Client: The target is the DNA mismatch repair protein Vsr from Actinomycetes: MQANRSRDTKPELALRRAVHARGLRYRVATRPLPALRRTADLVFPRQKVAVFLDGCFWHGCPEHHTKAARNSEYWKAKVRRNRERDVDTTERLTGEGWVVIRFWEHEDPLAAALIVERAVKDRNASR

The starting antibody Fv, numbered sequentially along each chain, is: VH: QVQLVQSGSEVKKPGASVKVSCKASGYLLFYYATSWVRQAPGQGLEWMGWINNIRKKTKYGNNLQGRVTVTTDTSTATAYMEVRSLTSDDTAVYYCARAVNVGFEILIDVWGQGTLVTVSS VL: DVVMTQSPLSLPVTLGQPASISCRSSQSLDDDDVIHALNWFQQRPGQSPRRLIYKMKTLNSGVPDRFSGSGSGTTFTLKISRVEAEDVGIYYCMQSSGDPLTFGQGTKVEIK

A model of the two together, with the target as the first chain:
């Protein structure tokens, strides 16, 4: 079984650089909830904001995940498992009052960083 | 506590429009999808549409014939749904609901109290 | 549109006894894109719906464990192991796999 890189992919670095350029401080590859074995790509613990960058291939991006190219039973099982996990993680974090933001790896990291910045500012203002 | 509080009941004549408000508290409206569902008296639930604020996307039920518009005002934490060209068949309780969108799925979790819209001549 | 069909539409029950509600979809809710895209809602008399179960079998927070969900593909079941008076109301299944989202007709549960 092939393993996904868990951090420091090119899209992850691009997003981190874009968020950093906006003056935000974050933790990388951290569990938003210590008891839940789920890591987010960016975590703002004080603001309770968790950001996930979902790989198009392994998480089943609608634009880049074609049935013909990825219909092998190996790939289908992997994508299914990741989608189930993504829903479960989002529901559990949401239930604990976290703002959960998910982006696909193909999305513009500058636009994504603006949404992340807004979330952090909105949480600061509501504190 | 997550809560959605809707505007009060309305009585409308056929051909008019109605705009229902849905104020979110206990969560940041922009970061969640908002779904709208209606229930005619004594009938089941019919999904009307949803708005995804982050993606700037809306979708509507096929039977609504372009008469429905959903919007969000994040400065007031309020979602809105407007139904135009009302007929008596539009008499229903209208619900807003918070939804989480992950991948291909939209999961409705928390509902507003409902708004009765009565359309009569 | 995915048609959701519930049975029975009316379910008189005895307190303390089990109850079972079926939901069938016109298309599979377990395919390459989605898994277990079936949800259950309870609407008590005079109230708005509340979520009981999502992803076919996952209980929503605060929902008692006398509720359970099962099924796959096109056939799904909601069970109440021991009916309590507060369980009176209308139960709806909803598929979350398609556009639009669609509900079953509802099953009215009442104490006989």
């Amino acid at each position: 079984m092939q393993a996904n890189r868990s951090r420091d992919t090119k899209p992850e670095l691009a997003l981190r650089r874009a968020v950093h350029a906006r003056g935000l401080r974050y933790r990388v590859a951290t569990r938003p909830l210590p008891a839940l074995r789920r890591t987010a790509d960016l975590v703002f613990p004080r603001q309770k904001v968790a950001v996930f960058l979902d790989g198009c291939f392994w998480h089943g991006c609608p634009e880049h995940h074609t049935k013909a190219a990825r219909n092998s039973e190996y790939w289908k099982a992997k994508v299914r498992r990741n989608r189930e996990r993504d829903v479960d993680t989002t529901e559990r974090l949401t239930g604990e009052g976290w703002v959960v933001i998910r982006f696909w790896e193909h999305e513009d990291p500058l636009a994504a960083a603006l949404i992340v910045e807004r979330a952090v500012k909105d949480r600061n203002a509501s504190r | 506590q997550v809560q959605l509080v809707q505007s009060g009941s309305e009585v409308k004549k056929p051909g008019a429009s109605v705009k229902v408000s849905c104020k979110a508290s206990g969560y940041l409206l922009f970061y969640y999808a908002t779904s709208w569902v209606r229930q005619a008296p004594g009938q089941g639930l019919e999904w009307m549409g949803w708005i995804n604020n982050i993606r700037k996307k809306t979708k509507y039920g096929n039977n609504l014939q372009g008469r429905v518009t959903v919007t969000t005002d994040t400065s007031t934490a309020t979602a809105y749904m407007e139904v135009r060209s009302l007929t008596s068949d539009d008499t229903a309780v209208y619900y807003c609901a918070r939804a989480v969108n992950v991948g291909f799925e939209i999961l409705i979790d928390v509902w507003g109290q409902g708004t009765l819209v009565t359309v009569s001549s | 549109d995915v048609v959701m069909t519930q049975s029975p539409l009316s379910l008189p029950v005895t307190l303390g006894q089990p109850a079972s509600i079926s939901c069938r979809s016109s298309q599979s809710l377990d395919d390459d894109d989605v898994i277990h895209a079936l949800n259950w809602f309870q609407q008590r008399p005079g109230q708005s719906p509340r979520r009981l179960i999502y992803k076919m079998k996952t209980l929503n927070s605060g929902v008692p464990d006398r509720f359970s969900g099962s099924g796959s593909g096109t056939t799904f079941t909601l069970k109440i192991s021991r009916v309590e008076a507060e369980d009176v109301g209308i139960y709806y299944c909803m598929q979350s796999s398609g556009d639009p989202l669609t509900f079953g007709q509802g099953t009215k549960v009442e104490i006989k």

Consultant: All structures and binding outcomes here are computed predictions, not measurements.

Client: Would VH I54E with VL D32A/I35L hurt the binder's grip?

Consultant: Yes, predicted binding weakens sharply. VH I54 grazes target I115, VL D32 forms salt bridges with target K76 and R80, and VL I35 rests against target R80 and E84. The variant has no reliable pose, so losing those salt bridges is only one possible cause.

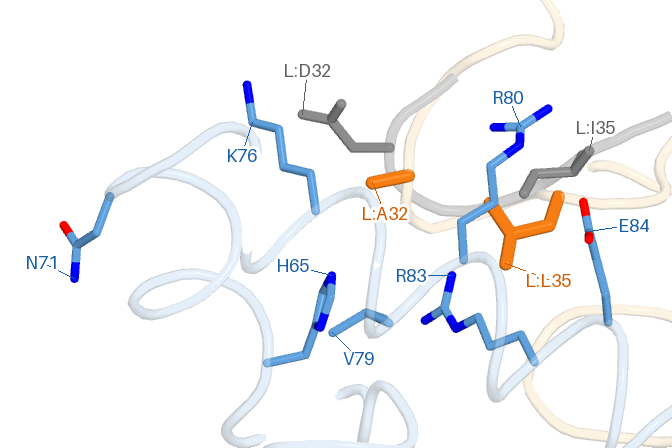
VL D32A/I35L near target K76, R80, R83 and E84, with old side chains gray, new ones orange and target residues blue. Each close-up shows one of several predicted models, with close polar atoms joined by dashes; the discussion ignores those that don't recur across predictions.

Client: Characterise the effect of VH Y31F.

Consultant: Favourable: modelled binding improves, making this the incumbent. Hydrogen bonds to target D122 and the R118 and A119 backbone go, but the ring still sits against target V99, I101, R118 and A119. This largely nonpolar patch may suit a ring without a hydroxyl. VL D31 also gains a backbone hydrogen bond to target R80.

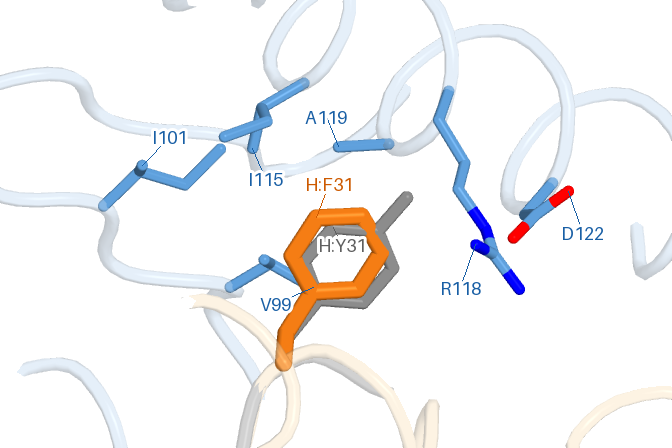
VH Y31F among target V99, I101, R118, A119 and D122.

Client: How would you describe the impact of VL G98Q?

Consultant: Negligible, by prediction, so the incumbent stays. Neither residue at this CDR-L3 position touches the target consistently. VL D32 loses its backbone hydrogen bond to target R83 at no apparent cost.

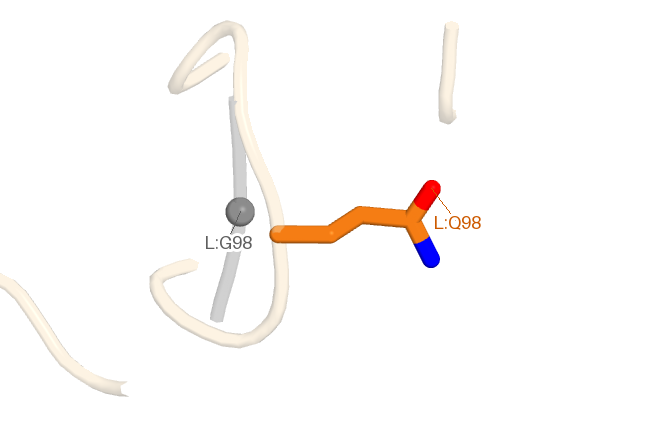
VL G98Q, with no target residue close enough to draw.

Client: Is VH F31L a stronger or weaker binder than the incumbent?

Consultant: Much weaker, as modelled, with no dependable pose. Leucine is hydrophobic too, but probably cannot match the ring's broad coverage of target V99, I101, R118 and A119.

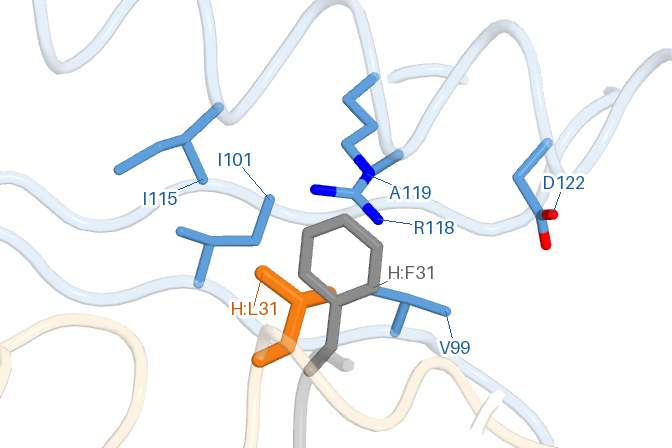
VH F31L beside target V99, I101, R118 and A119.

Client: Does binding get worse or better with VH R98Y/L107R?

Consultant: Far worse, the prediction says. In CDR-H3, VH R98 only brushes target T94, while VH L107 lies against target V87 and E91. A long, charged arginine may fit poorly there, but the variant cannot be placed reliably, and either change could be responsible.

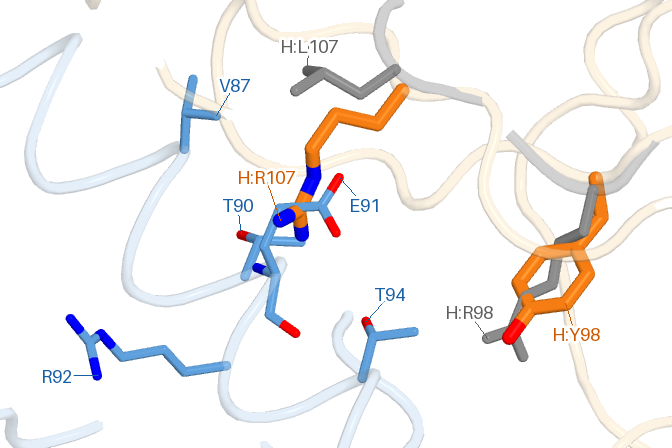
VH R98Y/L107R laid onto the incumbent's pose, near target V87, E91 and T94.

Client: Would VH L28R/E105I with VL I35Y hurt the grip?

Consultant: Yes, a large loss is predicted. VH 28 trades packing against target D122 and R123 for a salt bridge to D122 and a hydrogen bond to S126. VH 105 stays peripheral, and VL 35 loses target E84. VH F31 also loses target I101 and R118, which may outweigh the new polar bonds.

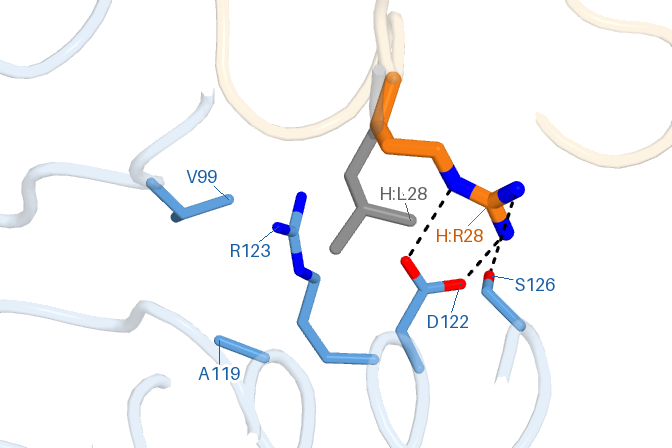
VH L28R near target D122, R123 and S126.

Client: Characterise the effect of VH L28I with VL I35L.

Consultant: Unfavourable: computed binding suffers badly. Both residues keep their target partners, yet VH V100 loses target T90 and E91. Altered branching may shift the fit, though the contacts hardly explain so large a drop.

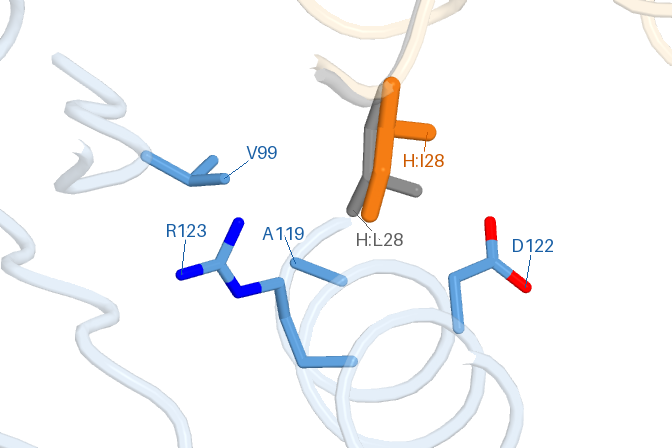
VH L28I near target V99, D122 and R123.

Client: How would you describe the impact of VH L28I with VL D32S?

Consultant: Strongly negative, by prediction. VH I28 still meets target D122 and R123, but VL 32 loses its salt bridge to target K76 and backbone hydrogen bond to R83. Contacts elsewhere with target E84, E91 and I115 also go. Neither change is isolated.

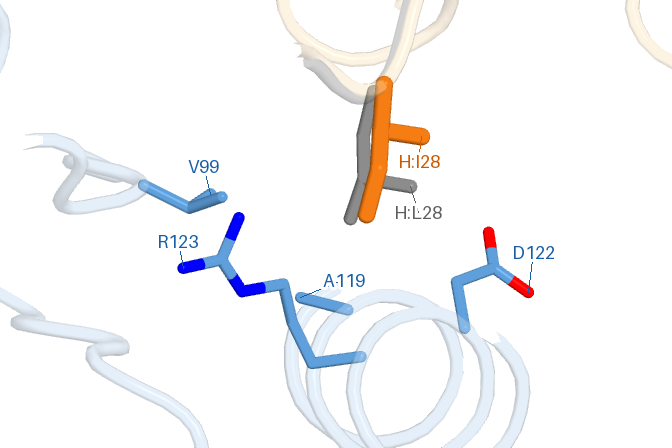
VH L28I beside target A119, D122 and R123.

Client: Is VL I35N stronger or weaker than the incumbent?

Consultant: Neither: it is predicted to be about on par, and is not kept. Asparagine stays against target R80 and replaces packing on E84 with a hydrogen bond, so this charged surface seems to accept a polar neighbour.

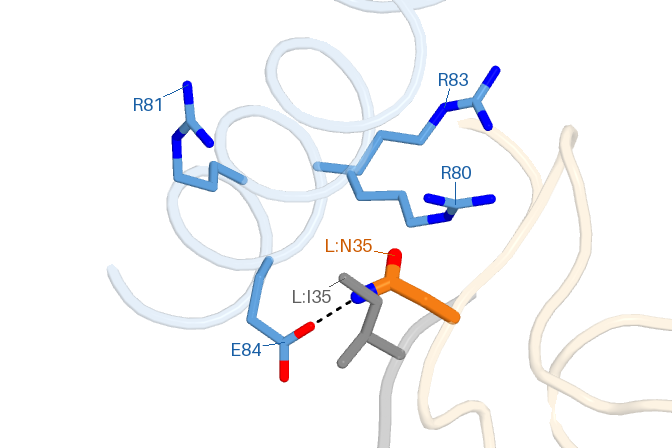
VL I35N near target R80 and E84.

Client: Does binding get worse or better with VH V100I and VL H36L?

Consultant: Better, as modelled, and both are carried forward. The larger VH I100 shifts from target T90 and E91 to T94, while VL 36 gives up its hydrogen bond to target E84. VH E105 now meets target V87, and VL K55 meets target D88. Added packing may outweigh the polar bonds CDR-L1 loses, including those to target R80 and R83, but neither change earns sole credit.

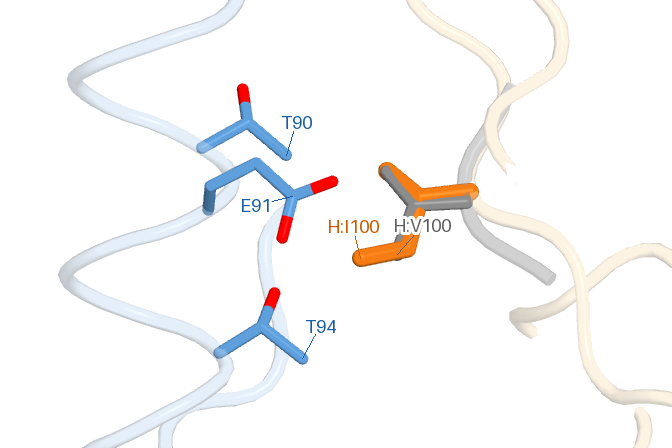
VH V100I near target T90, E91 and T94.

Client: Would VH G103Q hurt the grip?

Consultant: No, binding is expected to hold steady, and the incumbent stays. Glycine skims target W104, whereas glutamine rests on it and hydrogen-bonds to target D54 and D86. The cost of burying a polar group may cancel that gain.

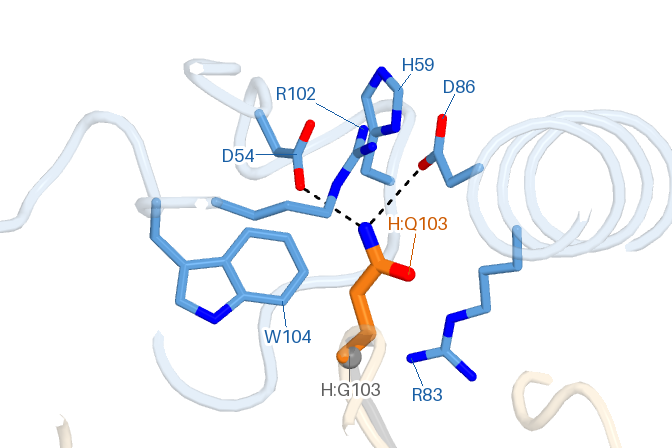
VH G103Q near target D54, D86 and W104.

Client: Characterise the effect of VH L28S.

Consultant: Unfavourable: predicted binding drops steeply. Serine hydrogen-bonds to target D122 but loses leucine's packing against D122 and R123. Leucine's bulk and shape probably matter, which also fits the combined designs carrying arginine or isoleucine here.

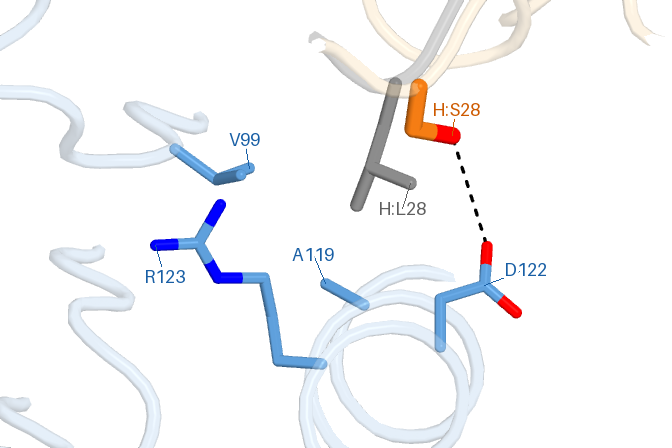
VH L28S near target D122 and R123.

Client: How would you describe the impact of VH Y32H/E105L/L107S?

Consultant: Positive, by prediction, and this becomes the incumbent. VH H32 loses the hydrogen bond to target W98's backbone and only grazes T94, and VH S107 largely withdraws from target V87 and E91. However, VH L105 gives target V87 a nonpolar partner, VH L28 gains target V99, VH I100 gains target E91, and VL D33 recovers its salt bridge to target R83. Together, the changes may let the loops settle better.

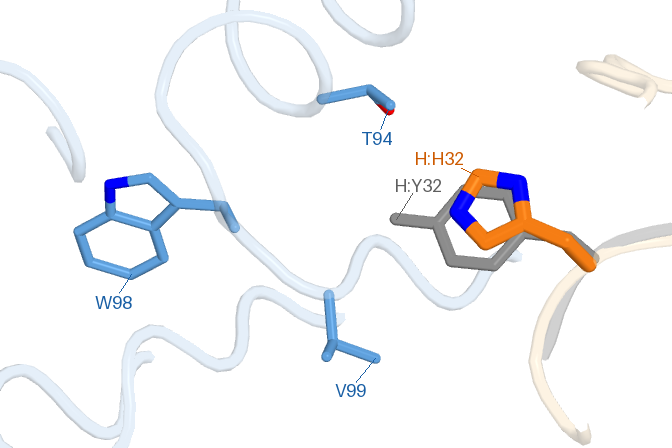
VH Y32H near target T94, W98 and V99.

Client: Is VH F31P stronger or weaker than the incumbent?

Consultant: Weaker, as computed. Phenylalanine spans target V99, I101, I115, R118 and A119, while proline reaches only V99. Again, the patch appears to want a broad ring.

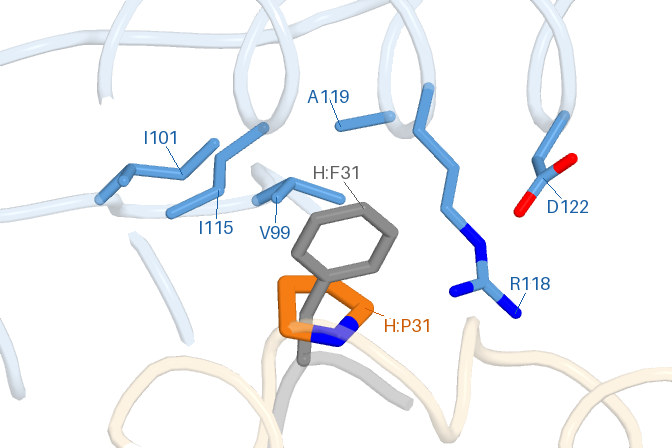
VH F31P near target V99, I101, I115, R118 and A119.

Client: Does binding get worse or better with VL D30S?

Consultant: Neither, the prediction suggests, so it is not kept. Neither side chain makes lasting target contact, so this CDR-L1 charge seems to contribute little.

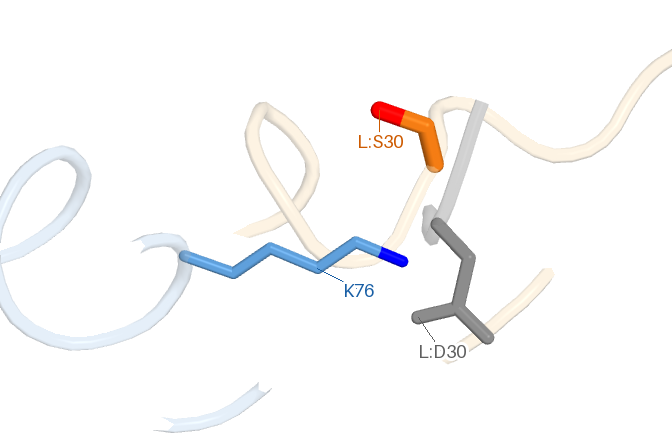
VL D30S near target K76.

Client: Would VL Y54M hurt the grip?

Consultant: Yes, it is predicted to weaken binding. Both versions of this framework residue touch target E91. VH V102 swaps target D86 for R102, and VH F104 gains target V87. A rigid ring may support the interface better than flexible methionine, though the contacts do not settle it.

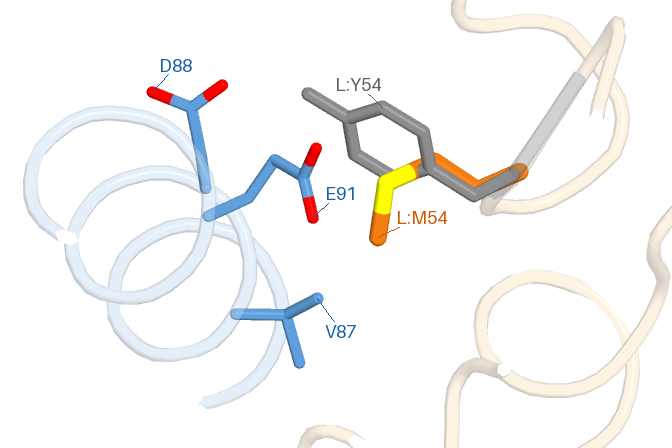
VL Y54M near target V87, D88 and E91.

Client: Which design is best overall?

Consultant: The one carrying VH Y31F/Y32H/V100I/E105L/L107S and VL H36L, predicted to bind far better than the start, with a confidently modelled interface: VH: QVQLVQSGSEVKKPGASVKVSCKASGYLLFFHATSWVRQAPGQGLEWMGWINNIRKKTKYGNNLQGRVTVTTDTSTATAYMEVRSLTSDDTAVYYCARAINVGFLISIDVWGQGTLVTVSS VL: DVVMTQSPLSLPVTLGQPASISCRSSQSLDDDDVILALNWFQQRPGQSPRRLIYKMKTLNSGVPDRFSGSGSGTTFTLKISRVEAEDVGIYYCMQSSGDPLTFGQGTKVEIK

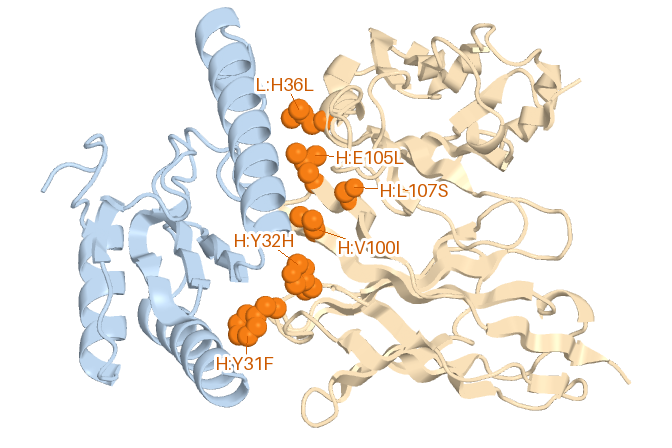
The final complex, with the target pale blue, the binder pale orange and side chains that differ from the start as orange spheres.

Client: What does this target want from a binder?

Consultant: The predictions favour phenylalanine at VH 31, covering the target patch around V99, I101 and A119, and leucine at VH 28, against target D122 and R123. They also favour a nonpolar CDR-H3 face, with VH I100, V102, F104 and L105 along the target helix from R83 to T94, and tyrosine over methionine at VL 54.

Around that core, modelled salt bridges join VH R55 to target E107, and VL D33, R51 and K55 to target R83, E91 and D88 respectively, though no design changes those residues.

The predictions argue against removing the ring at VH 31 or replacing VH L28. Designs that remove the charge at VL 32 or put arginine at VH 107 also fare badly, although other changes accompany them. Extra hydrogen bonds alone, or changes at positions without target contact, bring no predicted gain.